Tuning an antibody Fv against a Pseudomonas DUF4102 protein

The starting design was an antibody Fv set against a helix and a nearby glycine-rich turn of a DUF4102 domain-containing protein from Pseudomonas. All structures and binding effects described here came from computer models, and none is an experimental result.

Target, possibly one domain of the protein: MRVGCVCSLTTKTVEKIIRAGLAGMTNDGDGLYLKVGRSGGASWIFRYKIAGKSRDMGLGGSPEVSLAKAREKAAEARSRSAHQS

Starting Fv: VH: QVQLVESGPEMRKPGESLKISCKTSGYSFTSYWIAWVRQLPGKGLQWMGIIFPDDSETRYHPSVQGHVTMSTDSSLTTAYLQWSSLKASDTGIYYCARPLRKYRPNSPLGSWGQGTLVTVSS VL: DIQLTQSPDSLAVSLGERATINCKSSQSLYDDDDGKNFLAWYQHKSGQPPKLLFFWAPTRASGVSDRFSGSGSGTDFTLTIDNLQAEDVALYYCQHTFSEPPNFGQGTKLEIK

Numbering runs sequentially along each chain. Binder residues are marked HC (heavy chain) or LC (light chain), and unmarked residues belong to the target.

The heavy chain surrounded Arg19 on the helix. HC Trp33, HC Phe52 and HC Pro105 rested against it, HC Asp55 and HC Glu57 formed salt bridges with it, and HC Arg59 hydrogen-bonded to its backbone. HC Tyr103 lay across Glu15, Ile18 and Pro63, while the light chain gathered around Ser39 in the turn and reached Lys35. Each variant was built on the working design, the best one so far, and compared with it.

1. HC Arg59Ala with HC Pro105His underperformed the starting design badly in silico. Both original residues had touched Arg19, one through a backbone hydrogen bond and the other through packing. Alanine cannot make that side-chain bond, and histidine is bulkier and less rigid than proline. Either could have disturbed the site, but the variant had no reliable pose to inspect.

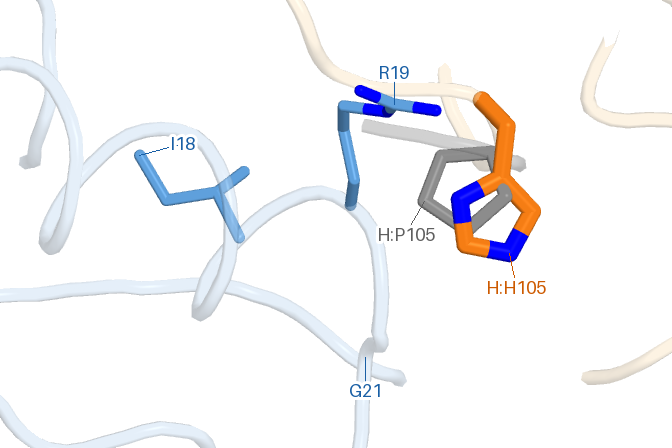
HC Pro105His overlaid on the earlier pose near Ile18, Arg19 and Gly21, with the old side chain gray, the new one orange and target residues blue. Dashes in these pictures mark polar contacts in a single prediction; the text goes by what most predictions agree on, which may be fewer bonds.

2. HC Asp55Tyr and HC Arg101Leu together were predicted to weaken binding sharply. The CDR-H2 aspartate had paired with Arg19 and the CDR-H3 arginine with Glu64, and neither replacement carries a charge. Losing an acid beside Arg19 was a plausible cause, though the model could not place this variant with confidence.

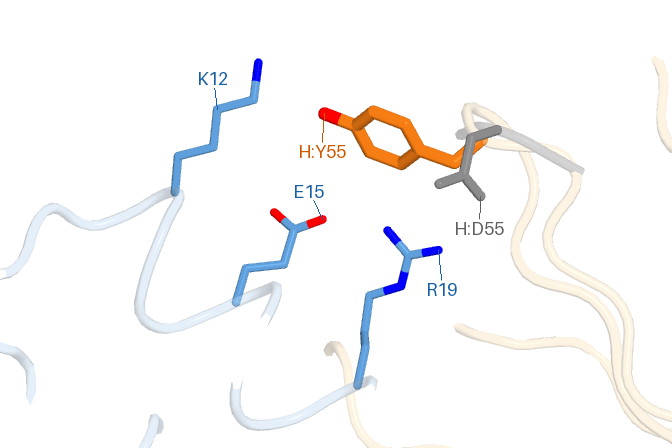
HC Asp55Tyr superimposed on the earlier pose, beside Lys12, Glu15 and Arg19.

3. With HC Tyr103Phe and HC Arg104Tyr in CDR-H3, predicted binding was essentially unchanged. The phenylalanine kept Glu15 and Ile18 but exchanged Pro63 for Arg19. Where arginine had bonded to the Ser39 backbone, the new tyrosine spread over Ile18, Gly21 and the turn and bonded to the Arg38 backbone. The pose shifted, costing the Glu64 salt bridge and the bonds from LC Asp31 to Ser39, so gains and losses may have cancelled. The starting design stayed.

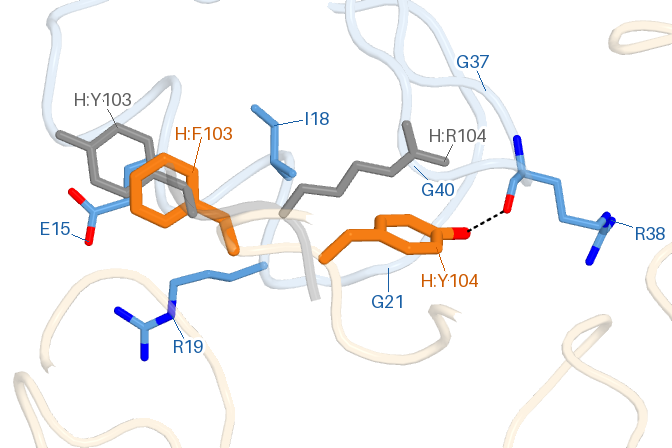
HC Tyr103Phe and HC Arg104Tyr among Glu15, Ile18, Arg19, Gly21, Arg38 and Gly40.

4. The pair LC Asp34Tyr and LC Phe98Tyr underperformed by a wide margin in silico. The CDR-L1 aspartate had only grazed Ser39, Gly41 and Ser43, while the CDR-L3 phenylalanine had leaned on Ser39. Extra bulk might have crowded the turn, but with no trustworthy pose the cause remained open.

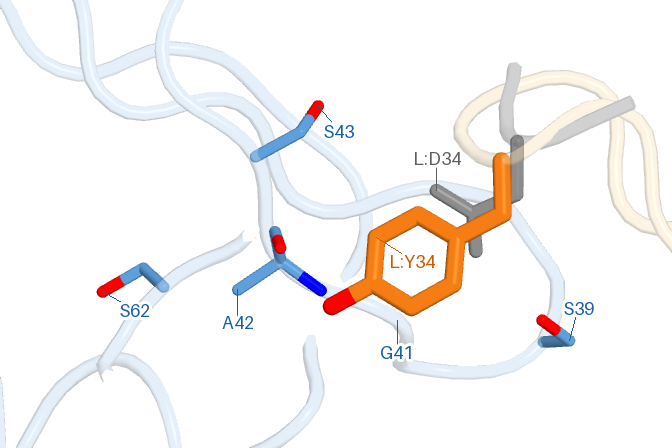
LC Asp34Tyr placed on the earlier pose near Ser39, Gly41 and Ser43.

5. HC Arg104Tyr with HC Asn106Arg outperformed the starting design in silico and became the working design. The tyrosine again covered Ile18, Gly21 and the turn in a shifted pose. The asparagine had made no lasting contact, whereas the longer arginine reached the Gly21 backbone, despite lying near the like-charged Arg38. Arginine suits exposed backbone carbonyls and may have supplied the gain, although the comparison with variant 3 was imperfect because HC position 103 also differed.

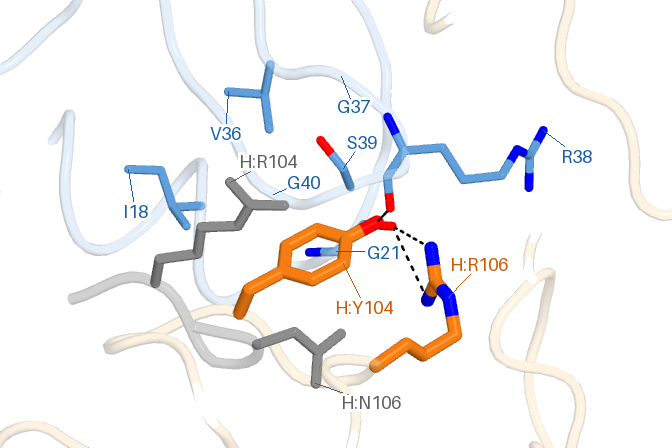
HC Arg104Tyr and HC Asn106Arg alongside Ile18, Gly21, Arg38, Ser39 and Gly40.

6. HC Tyr104Arg, a reversion, combined with LC Phe38Thr was predicted to strengthen binding, and both were carried forward. The restored arginine touched only Gly41, and the small CDR-L1 threonine just brushed Ser39, where phenylalanine had met Arg38 and Ser39. However, the pose moved again: HC Arg101 regained Glu64, HC Tyr103 regained Pro63, and HC Arg106 left the charge of Arg38 and bonded to the Ser39 backbone. The benefit seemed to lie in how the whole Fv settled.

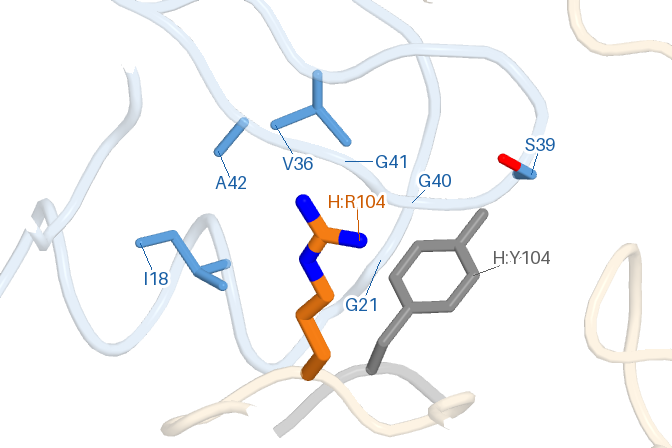
HC Tyr104Arg near Ile18, Gly21, Ser39, Gly40 and Gly41.

7. Combining HC Trp33Gln with HC Arg104Trp was predicted to weaken binding greatly. The glutamine in CDR-H1 lost the contact tryptophan had made with Arg19, and HC Tyr103 slipped off that residue too. The new CDR-H3 tryptophan added backbone bonds to Ser39 and Gly40, evidently without compensating. An aromatic face is a good partner for arginine's flat, charged end, so its removal was a likely cost.

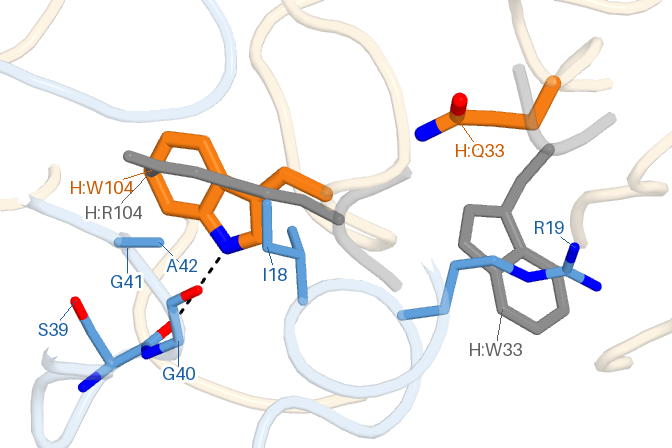
HC Trp33Gln and HC Arg104Trp with Ile18, Arg19, Ser39, Gly40 and Gly41.

8. A variant carrying HC Arg106Leu and LC Phe98Tyr heavily underperformed the working design in silico. Leucine has no side-chain donor, and the backbone bonds to Gly21 and Ser39 disappeared. The tyrosine kept Ser39 but lost Arg38, and neighboring CDR-H3 packing loosened. This fitted a useful role for HC Arg106, but LC Phe98Tyr had also featured in variant 4 and could have contributed.

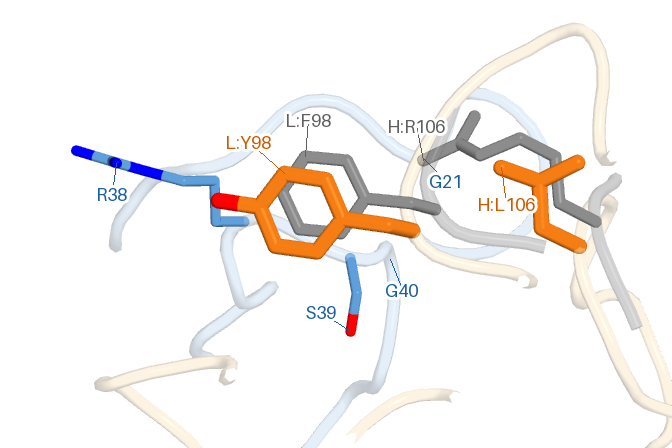
LC Phe98Tyr and HC Arg106Leu around Gly21, Arg38, Ser39 and Gly40.

9. Two CDR-L1 mutations, LC Asp31Ser and LC Asp34Leu, brought a steep predicted weakening of binding. Serine kept one hydrogen bond to Ser39 but gave up the aspartate's backbone bond and its packing against Arg38 and Ser39. Leucine settled against Gly41, and LC Asp33 traded Lys35 and the Arg38 backbone for Ser39 and Gly41. A poorer fit of the rearranged loop around Arg38 may have been responsible.

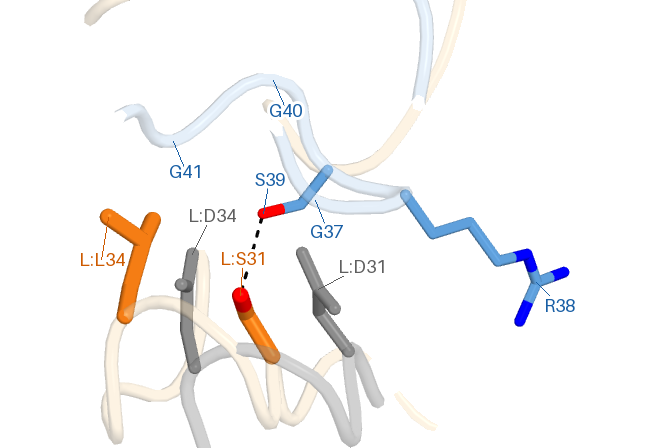
LC Asp31Ser and LC Asp34Leu along the turn from Gly37 to Gly41.

10. HC Glu57Lys plus LC Asp32Leu underperformed severely in silico. The acids had formed salt bridges with Arg19 and Arg38, respectively, and neither replacement held a contact. HC Asp55 also lost Lys16, and HC Arg106 lost Gly21. Removing two negative charges and adding a positive one probably suited this basic surface poorly.

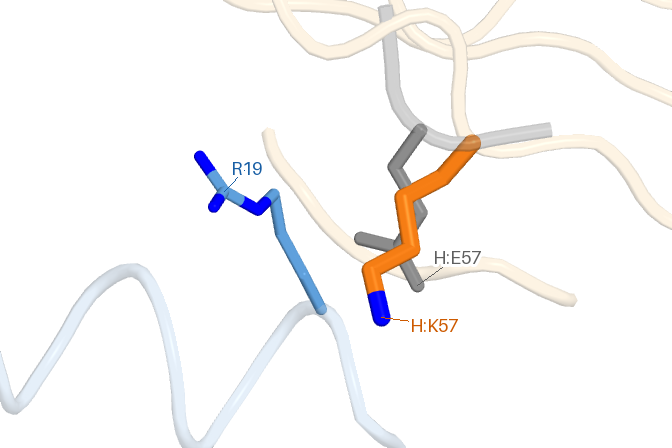
HC Glu57Lys next to Arg19.

11. For HC Phe52Ile with HC Tyr103Lys, the model predicted much weaker binding. Both rings had flanked Arg19, and the tyrosine had also covered Glu15, Ile18 and Pro63. No dependable pose emerged, but a branched isoleucine and a charged lysine would be unlikely to reproduce those broad, flat surfaces.

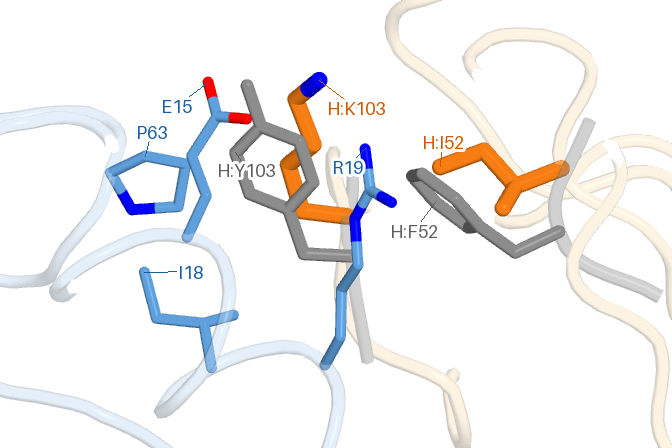
HC Phe52Ile and HC Tyr103Lys with Glu15, Ile18, Arg19 and Pro63.

12. HC Trp33Arg together with LC Asp33Arg was predicted to weaken binding drastically. The tryptophan had lain against Arg19, and the aspartate had paired with Lys35 and Arg38. Both mutations put positive charge where the target was already positive. Repulsion was a reasonable guess, though the variant's placement was too uncertain to confirm it.

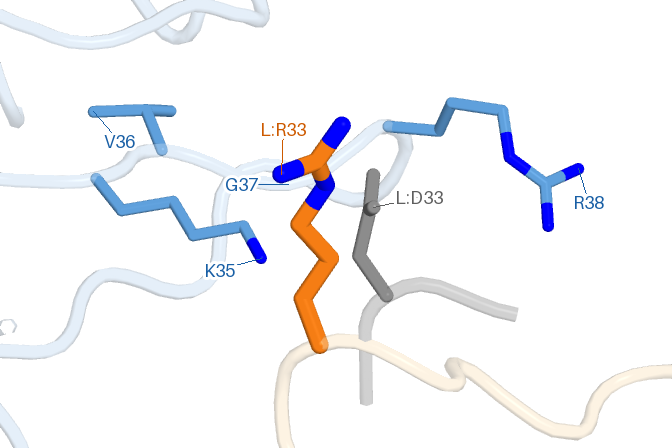
LC Asp33Arg beside Lys35, Val36, Gly37 and Arg38.

13. HC Arg101Tyr with LC Asp31Thr outperformed the working design in silico and replaced it. The tyrosine gave up the Glu64 salt bridge and found no stable partner. Threonine lost the aspartate's hydrogen bonds but, unlike the earlier serine, stayed snug against Arg38 and Ser39, perhaps through its extra methyl group. LC Asp34 now bonded to the Ser39 backbone, and LC Asp33 left Lys35 and lay against Arg38. The contacts did not clearly explain the gain, and neither mutation could be credited alone.

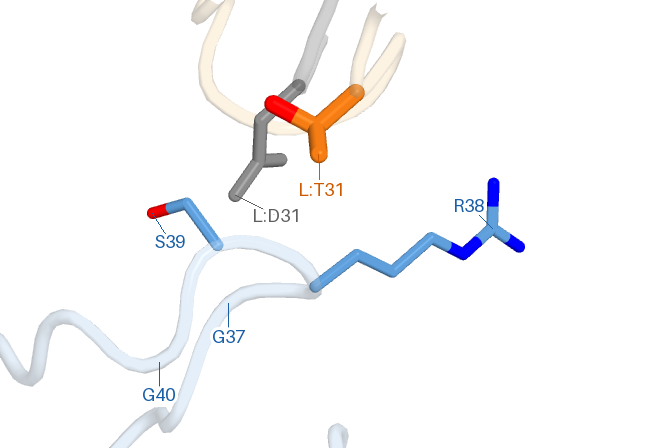
LC Asp31Thr near Gly37, Arg38, Ser39 and Gly40.

14. HC Phe52Tyr and HC Arg104Tyr jointly underperformed in silico. The CDR-H2 tyrosine kept Arg19 and added a hydrogen bond to Glu15. The CDR-H3 tyrosine left Gly41 for Ile18, Gly21 and Val36, keeping Gly40 and bonding to the Gly37 backbone. These richer contacts did not account for the decline.

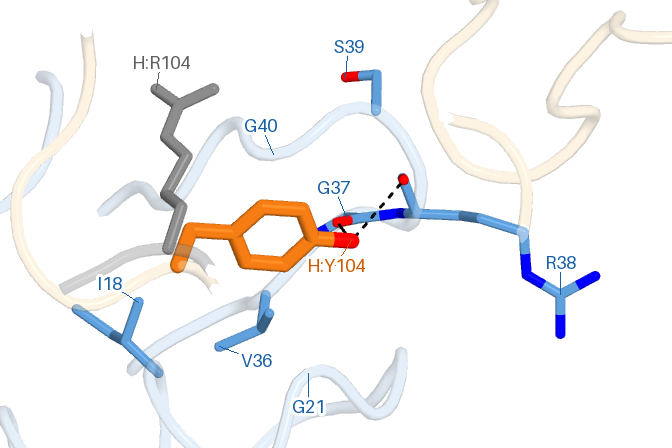
HC Arg104Tyr with Ile18, Gly21, Val36, Gly37 and Gly40.

15. Pairing HC Arg59Asp with HC Arg104Leu was predicted to weaken binding substantially. Leucine preserved the contacts with Gly40 and Gly41 and added Ile18. The short aspartate, which cannot donate a bond to a carbonyl, lost the Arg19 backbone. Together with variant 1, this suggested that the bond mattered, though HC Arg59 was never changed alone.

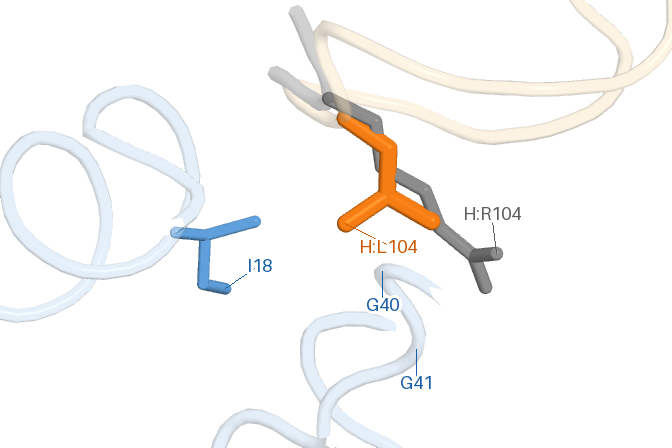
HC Arg104Leu beside Ile18, Gly40 and Gly41.

The best design was variant 13, which had a confidently modelled interface and far outperformed the start in silico. It carried HC Arg101Tyr, HC Asn106Arg, LC Asp31Thr and LC Phe38Thr.

Final Fv: VH: QVQLVESGPEMRKPGESLKISCKTSGYSFTSYWIAWVRQLPGKGLQWMGIIFPDDSETRYHPSVQGHVTMSTDSSLTTAYLQWSSLKASDTGIYYCARPLYKYRPRSPLGSWGQGTLVTVSS VL: DIQLTQSPDSLAVSLGERATINCKSSQSLYTDDDGKNTLAWYQHKSGQPPKLLFFWAPTRASGVSDRFSGSGSGTDFTLTIDNLQAEDVALYYCQHTFSEPPNFGQGTKLEIK

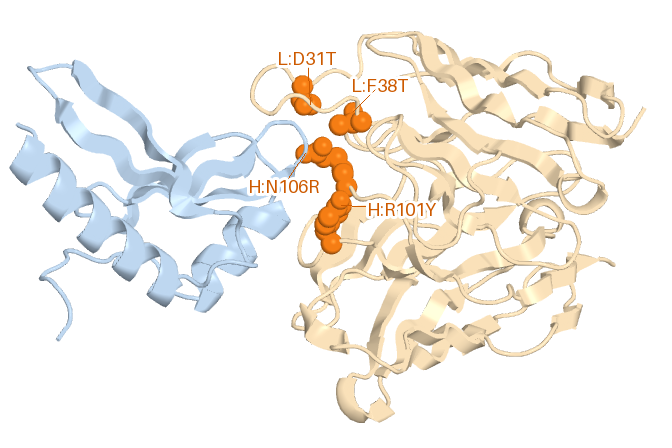
The final complex, with the target pale blue, the binder pale orange and side chains that differ from the start as orange spheres.

Because mutations came in pairs, the lessons for single positions are inferences. Above all, the predictions favored enclosing Arg19 with aromatic rings at HC positions 33, 52 and 103, proline at HC 105 and acids at HC 55 and 57, with HC Arg59 holding its backbone. At the turn, they favored a long hydrogen-bond donor at HC 106 for the Gly21 and Arg38 backbones, acids at LC 32 to 34 around Arg38 and Ser39, and compact threonines at LC 31 and 38. The best design kept arginine at HC 104, where extra contacts were no dependable guide, and it did without the Glu64 and Lys35 salt bridges. The predictions argued against stripping the rings around Arg19, putting tyrosine at LC 98, or replacing the acids that faced Arg19 and Arg38 with positive or hydrophobic side chains.